An antibody Fv against a Paenibacillus ubiquitin-like domain

The target is a ubiquitin-like domain-containing protein from an unclassified Paenibacillus, possibly just one domain of it: MQSAIITFIINSGQTETVQDLEISLGITLKQLLVLLQTAYLLPEQHQFKCEFSATGEEWNSLEDGEMLSNVIFGDGSLIRIILI

The starting binder is an antibody Fv, with heavy and light variable domains: VH: DVQLQESGPSLVKPSQTLSLTCSVTGDVDENLIWSWIRKFPGNRLEYMGYVFLNLLIFYNPSLKSRISITRDTSKNQYYLDLNSVTTEDTATYYCANLPLDYWGQGTLVTVSA VL: DIVLTQSPATLSVTPGNSVSLSCRASQSVDNNLHWYQQKSHESPRLLIKYATELVSGIPSRFSGSGSGTDFTLSINSVETEDFGMYFCQQSKEPNKTFGGGTKLEIK

Predicted complex (target, then binder):
Amino acid sequence: MQSAIITFIINSGQTETVQDLEISLGITLKQLLVLLQTAYLLPEQHQFKCEFSATGEEWNSLEDGEMLSNVIFGDGSLIRIILI
Amino acid sequence: DVQLQESGPSLVKPSQTLSLTCSVTGDVDENLIWSWIRKFPGNRLEYMGYVFLNLLIFYNPSLKSRISITRDTSKNQYYLDLNSVTTEDTATYYCANLPLDYWGQGTLVTVSA
Amino acid sequence: DIVLTQSPATLSVTPGNSVSLSCRASQSVDNNLHWYQQKSHESPRLLIKYATELVSGIPSRFSGSGSGTDFTLSINSVETEDFGMYFCQQSKEPNKTFGGGTKLEIK
């Protein structure tokens, strides 16, 4: 199972945190969100809008059922999570 | 309750890899997240990183790519590897869960020629 | 990284008196601020979680307050067993940084 270092941009409307995490790519976005909630990096009682970017310049929607390995191929990709 | 115990060498030479094991016993929940923390001489604590199911891993940027934290899924053991150590890596090393409410007793590792 | 600044570095107190320890964050951590005690030759012990929540088994003379960037740990009627180091720690980010500590010692 391959992993990659991903930059997470988590925006709660008032604050934005930017942190690098090593993530297994053999999981779906939904599974990733549960891992982040369990690790106290996301609240449990929110909806999330998620986007990914290879470079930080263009952002594409990332849906719950998407396997991360379908859109991320190595270190340095970004995932932006917006609490709604 | 959960019990944690660190093990490994107490003396490591510069440029070598420091390898430590955290053994976990008791009521272990597979969803627990395990951390390594170290305390330098002078009482400064540094969070080193954590591992969650080998699926979600964080490493302190100050340790760059020198650090590896892994879990043996067939054992209740968690590992710290710190490459290319210097005397500045001399510290007491602790394993702990996240949110850092269960801690091991700590093991002093001295890096000296 | 979020920097936590603790003050004072050392606090001398006579048992029976009350004290307050300060922790200030370089940016808001909301309520994601926790307090630890570490006595000589022991591991850190969690006292207060989420700024104000007293951990089960910790004496009620300990209390925490604050949010955002300014936090306080209070100990009412300090006992001899309370002497040691006190650290704050934030969990807002993956890098769970600690403050530099306050040494509580007998006057």
């Amino acid at each position: 199972m391959q992993s990659a270092i991903i930059t997470f941009i988590i925006n709660s409307g008032q604050t934005e945190t930017v942190q690098d995490l090593e993530i297994s790519l053999g999981i779906t976005l939904k599974q990733l969100l549960v891992l982040l909630q369990t690790a106290y990096l996301l609240p449990e009682q929110h909806q999330f809008k998620c986007e990914f970017s290879a470079t930080g310049e263009e952002w594409n929607s990332l849906e719950d059922g998407e396997m991360l390995s379908n859109v991320i191929f190595g270190d340095g990709s970004l995932i932006r999570i917006i609490l709604i | 309750d959960v019990q944690l115990q660190e093990s490994g060498p107490s003396l490591v030479k510069p440029s070598q890899t420091l390898s430590l094991t955290c053994s976990v016993t008791g009521d272990v929940d597979e969803n627990l997240i395990w951390s390594w923390i170290r305390k330098f001489p002078g009482n400064r604590l540094e969070y080193m990183g954590y591992v969650f199911l080998n699926l979600l891993i964080f490493y302190n940027p100050s340790l760059k790519s020198r650090i590896s934290i892994t879990r043996d899924t067939s054992k209740n053991q968690y590992y710290l590897d710190l490459n290319s150590v210097t005397t500045e890596d001399t510290a007491t090393y602790y394993c702990a869960n996240l949110p850092l409410d269960y801690w091991g007793q700590g093991t002093l590792v001295t890096v000296s020629a | 990284d979020i920097v936590l600044t603790q003050s004072p570095a050392t606090l001398s107190v006579t048992p029976g008196n009350s004290v307050s320890l300060s922790c200030r964050a370089s940016q808001s951590v909301d309520n994601n601020l926790h307090w630890y005690q570490q006595k000589s030759h022991e591991s850190p012990r969690l006292l207060i979680k989420y700024a104000t929540e007293l951990v089960s088994g910790i004496p009620s003379r300990f209390s925490g307050s604050g949010s955002g960037t300014d936090f306080t740990l209070s100990i009412n009627s300090v006992e001899t067993e309370d002497f040691g180091m006190y650290f704050c720690q934030q969990s807002k980010e993956p890098n769970k940084t600690f403050g530099g500590g306050t040494k509580l010692e007998i006057k």

The site on the target comprises the strand from Q19 to S24, the helical residues L35, L36, T38 and A39, and the loop residues M1, I27, Y40 and L41. Every structure and outcome here is computed, and none has been measured. Residues are numbered sequentially along each chain, without a standard antibody scheme. Each mutant is built on, and compared with, the baseline, meaning the best design so far. The first baseline is the starting Fv, which the model cannot place reliably on the target.

1. Heavy-chain L56V, in CDR-H2, reduces predicted binding. Valine is shorter than leucine and branches closer to the backbone, but neither design docks convincingly, so we have no contacts to explain the difference.

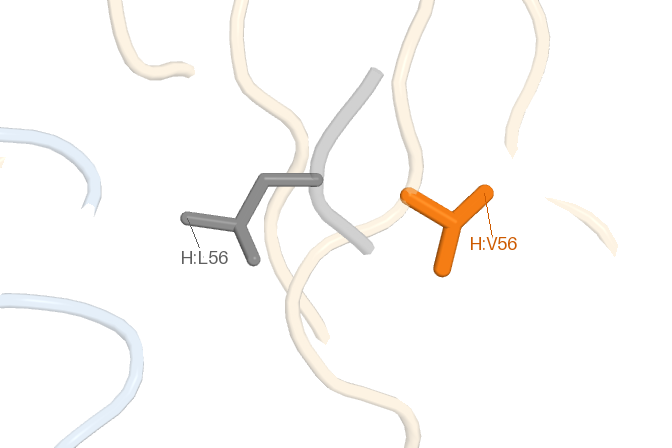
Heavy-chain L56V, with the old binder superposed on the new pose and no target residue near enough to draw; close-ups show the old side chain in gray, the new in orange and target residues in blue. The close-ups each come from a single predicted structure, whose polar contacts are dashed; a bond that most other predictions lack is treated as absent in the text.

2. Heavy-chain L55I, one residue earlier in the loop, is disfavored by the calculation. The mutation preserves size and hydrophobicity and only moves the branch point. Placement is uncertain before and after, so the cause stays open.

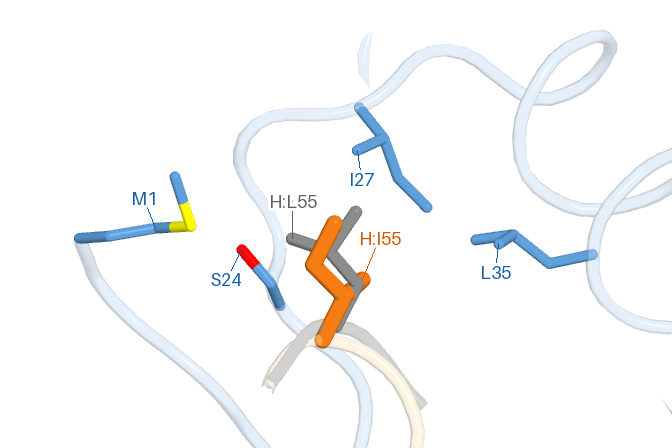
Heavy-chain L55I, with target M1, S24, I27 and L35.

3. Light-chain S91M, in CDR-L3, leaves predicted binding essentially unchanged. The long, flexible methionine lies against target Y40, whereas the serine design has no dependable pose. The contact brings no clear gain, and the starting Fv remains the baseline.

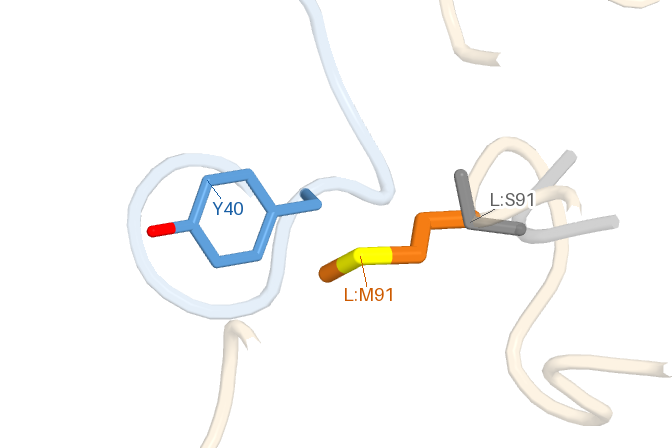
Light-chain S91M, with target Y40.

4. Heavy-chain I57P, in CDR-H2, underperforms in silico. Proline removes a backbone NH and restricts the loop's conformation. Either could matter, but with both poses unresolved that is conjecture.

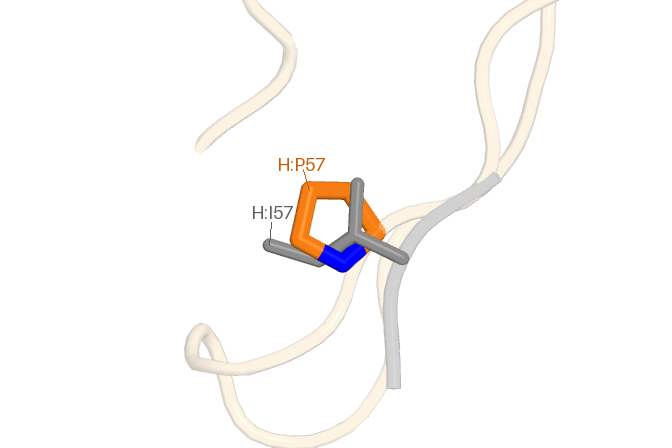
Heavy-chain I57P, with the old binder superposed on the new pose and no target residue near enough to draw.

5. With heavy-chain P99K, in CDR-H3, the modelled interface improves. The Fv now takes up a defined position, with the lysine resting against target Y40 and hydrogen-bonding to it. Lysine suits a tyrosine because its methylenes can lie along the ring while its tip remains polar. Removing proline may also let the loop adjust, and this mutant cannot separate the two effects. P99K enters the baseline.

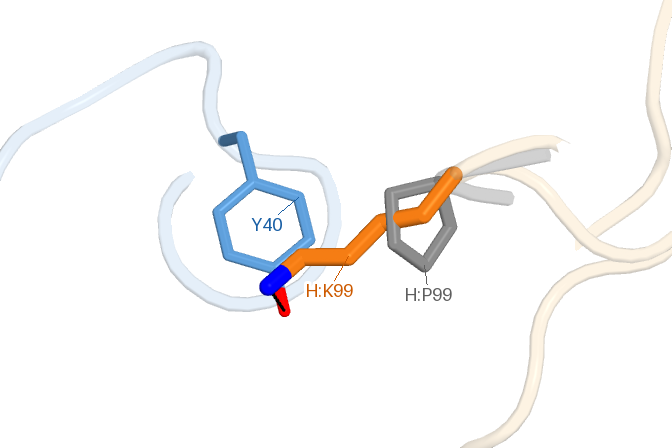
Heavy-chain P99K, with target Y40.

6. Heavy-chain L55G is predicted to bind much more weakly. In the baseline, the leucine forms a main-chain hydrogen bond with target S24 and packs against S24, I27 and L35. With glycine, the Fv loses its defined pose. Glycine could still make that bond in principle, so the likely costs are the missing hydrophobic side chain and a floppier loop.

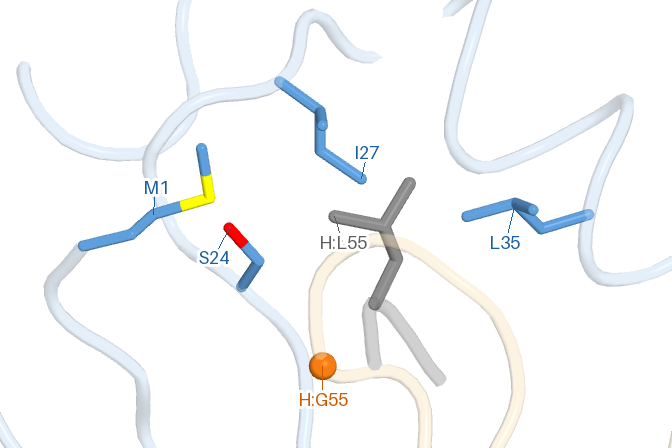
Heavy-chain L55G superposed on the baseline pose, with target M1, S24, I27 and L35.

7. With heavy-chain F52W, also in CDR-H2, the modelled interface deteriorates sharply. The phenylalanine sits against L35 and T38 on the target helix, whereas the tryptophan mutant cannot be placed reliably. The larger indole probably does not fit the space beside the helix.

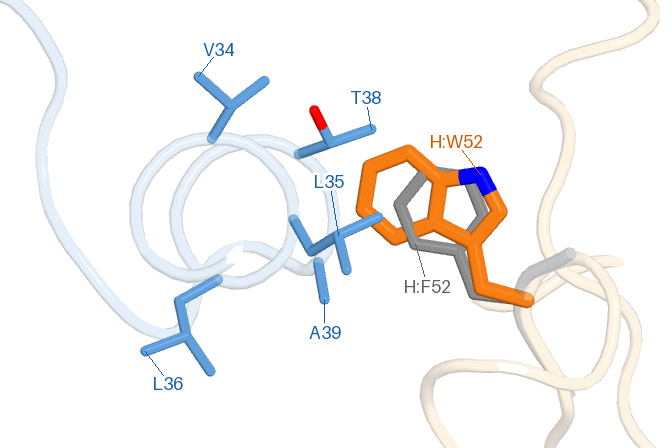
Heavy-chain F52W superposed on the baseline pose, with target V34, L35, L36, T38 and A39.

8. Heavy-chain L56I is strongly disfavored by the calculation. The leucine reaches between the target's strand and helix, touching L21 and I23 on one side and L35 and L36 on the other. Isoleucine leaves no settled pose. Since the two residues are isomers, this hydrophobic patch appears to select for shape.

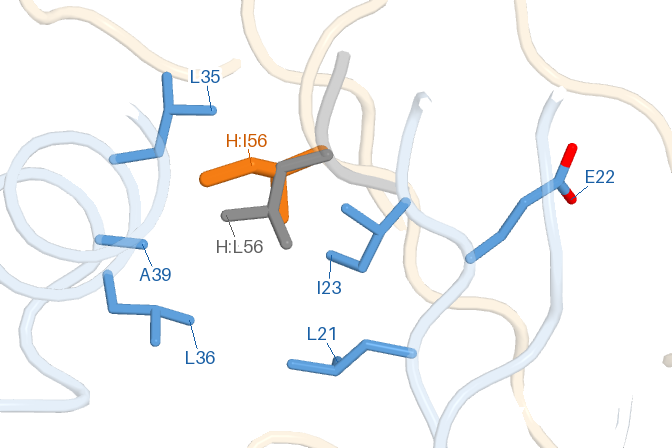
Heavy-chain L56I superposed on the baseline pose, with target L21, E22, I23, L35, L36 and A39.

9. Heavy-chain L55I, now on the P99K background, greatly reduces predicted binding. The leucine's hydrogen bond to target S24 and its packing with S24, I27 and L35 give way to an uncertain pose. Branching next to the backbone may disturb the loop or misdirect the side chain. Taken with the glycine result, this suggests that the position needs both the bulk and the geometry of leucine.

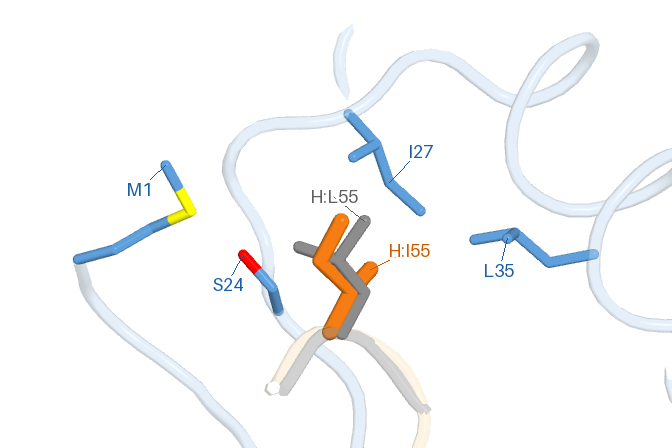
Heavy-chain L55I on the P99K background, with target M1, S24, I27 and L35.

10. Heavy-chain L56V, on this same background, underperforms badly in silico. The leucine's contacts with target L21, I23, L35 and L36 are replaced by no dependable arrangement. Valine shares isoleucine's early branch and is smaller, so it plausibly cannot reach as far between strand and helix.

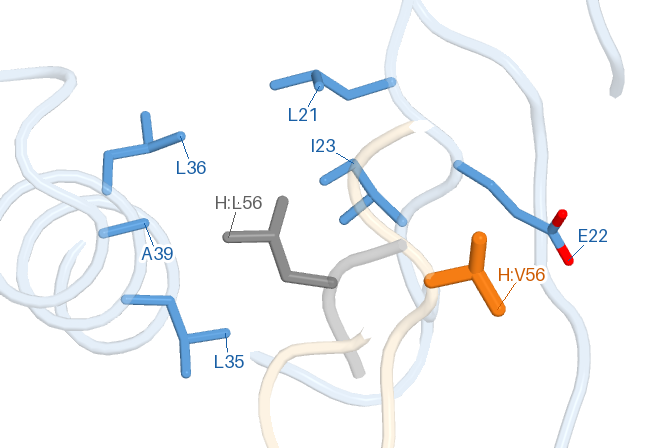
Heavy-chain L56V superposed on the baseline pose, with target L21, E22, I23, L35, L36 and A39.

11. Light-chain P94V, in CDR-L3, is predicted to bind more tightly. The proline touches target Q19, L21 and L41. Valine keeps Q19 and L21 and adds a backbone hydrogen bond to Q19, although it lets go of L41, and heavy-chain L56 no longer touches target I23. Replacing proline frees a backbone NH while retaining a small hydrophobic side chain, so the new bond may be what outweighs those losses. The mutation is carried forward.

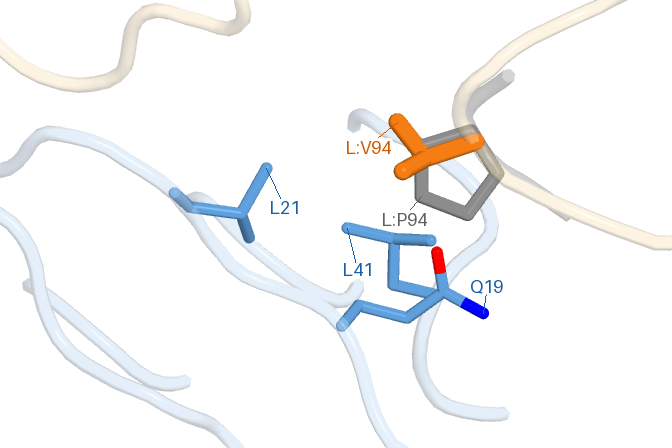
Light-chain P94V, with target Q19, L21 and L41.

12. Predicted binding is improved by light-chain S91D. Neither serine nor aspartate holds a persistent contact with the target, so the contacts do not account for the gain. An indirect effect on the antibody's loops is possible. The aspartate joins the baseline.

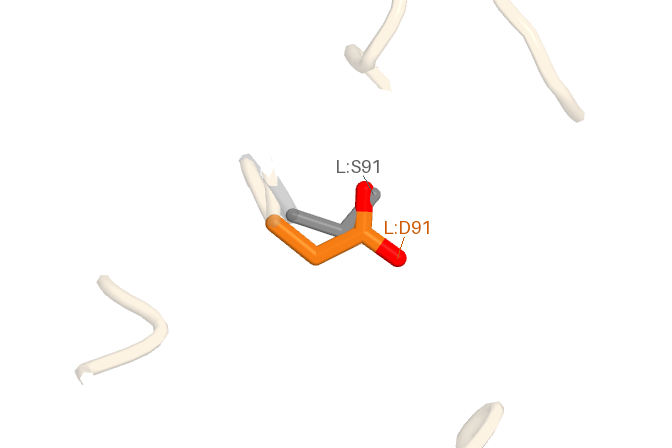
Light-chain S91D, with no target residue near enough to draw.

13. Heavy-chain W34I + light-chain E93L outperforms the baseline in silico. Heavy-chain position 34, in CDR-H1, makes no lasting target contact with either side chain. In CDR-L3, the glutamate only grazes target Q19, whereas leucine packs against it, perhaps because a nonpolar side chain lies more comfortably along the glutamine's methylenes. Neither mutation is tested alone, so credit cannot be assigned. Both are kept.

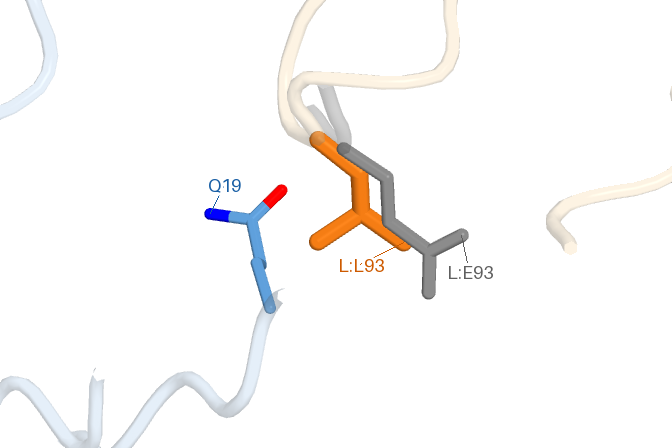
Light-chain E93L, with target Q19.

14. Heavy-chain L56F is predicted to bind far more weakly. The phenylalanine keeps leucine's contacts with target L21, L35 and L36 and also reaches I23, A39 and L41. Broader contact evidently need not mean a better fit, and the rigid ring may crowd the space between strand and helix. Valine, isoleucine and phenylalanine all rank below leucine here, consistent with a narrow preference for shape.

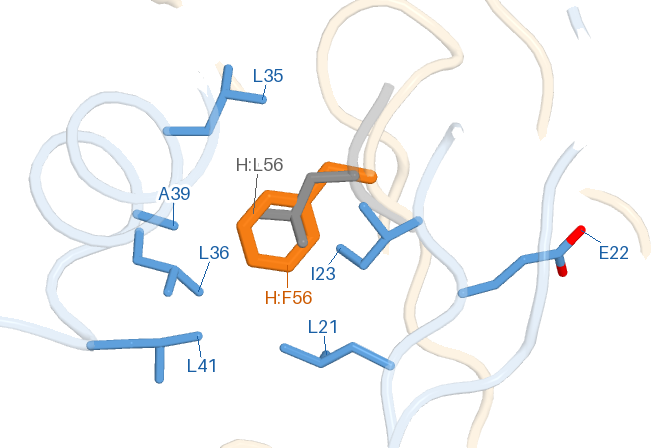
Heavy-chain L56F, with target L21, E22, I23, L35, L36, A39 and L41.

15. Heavy-chain I57K makes little difference to predicted binding. Both residues form a main-chain hydrogen bond with target E22 and pack against it, and no salt bridge appears despite the opposite charges. The backbone seems to do the main work here, which would also fit the earlier result with proline. The baseline keeps isoleucine.

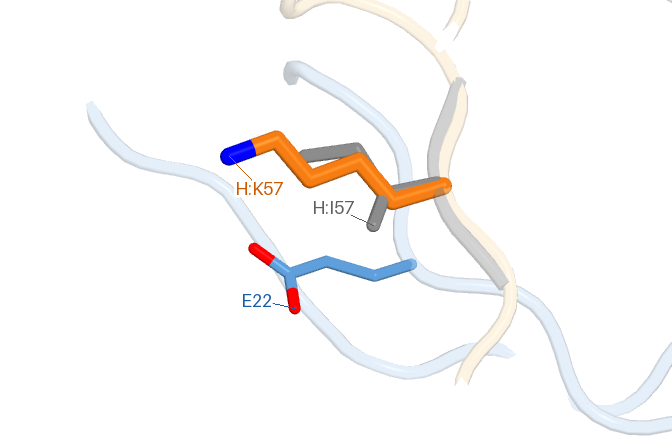
Heavy-chain I57K, with target E22.

The best design is that of mutant 13, carrying heavy-chain W34I + P99K and light-chain S91D + E93L + P94V. It has a confidently modelled interface and is predicted to bind far more tightly than the starting Fv: VH: DVQLQESGPSLVKPSQTLSLTCSVTGDVDENLIISWIRKFPGNRLEYMGYVFLNLLIFYNPSLKSRISITRDTSKNQYYLDLNSVTTEDTATYYCANLKLDYWGQGTLVTVSA VL: DIVLTQSPATLSVTPGNSVSLSCRASQSVDNNLHWYQQKSHESPRLLIKYATELVSGIPSRFSGSGSGTDFTLSINSVETEDFGMYFCQQDKLVNKTFGGGTKLEIK

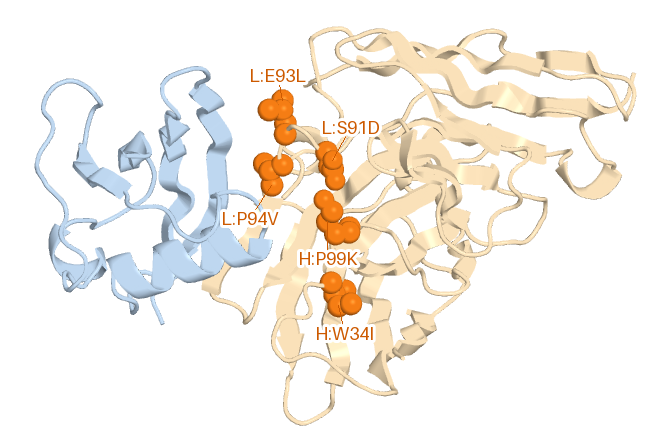
The final complex, with the target in pale blue, the binder in pale orange and side chains that differ from the start as orange spheres.

Against this target, the predictions favor a CDR-H2 that pairs with the strand while packing against the helix. Heavy-chain L55 and I57 supply main-chain hydrogen bonds to target S24 and E22. Leucine is preferred at heavy-chain 55, against target I27 and L35, and at 56, against L21, L35 and L36. Phenylalanine suits heavy-chain 52, beside target L35 and T38, while 57 accepts isoleucine or lysine. Heavy-chain N31, I33, F58 and L98 add packing on target T38, A39, L21 and A39/Y40 respectively, though none is varied here.

Beyond CDR-H2, the calculation favors lysine over proline at heavy-chain 99, which in the final model packs against target Y40 without its earlier hydrogen bond. At light-chain 94 it favors valine, with a backbone hydrogen bond to target Q19 and packing on Q19 and, once again, L41. Aspartate is favored at light-chain 91 for reasons the contacts leave unexplained, and light-chain L93 is supported only together with heavy-chain I34. The changes to avoid, by these predictions, are all in the heavy chain: glycine at 55, β-branched residues at 55 or 56, bulkier rings at 52 or 56, and proline at 57.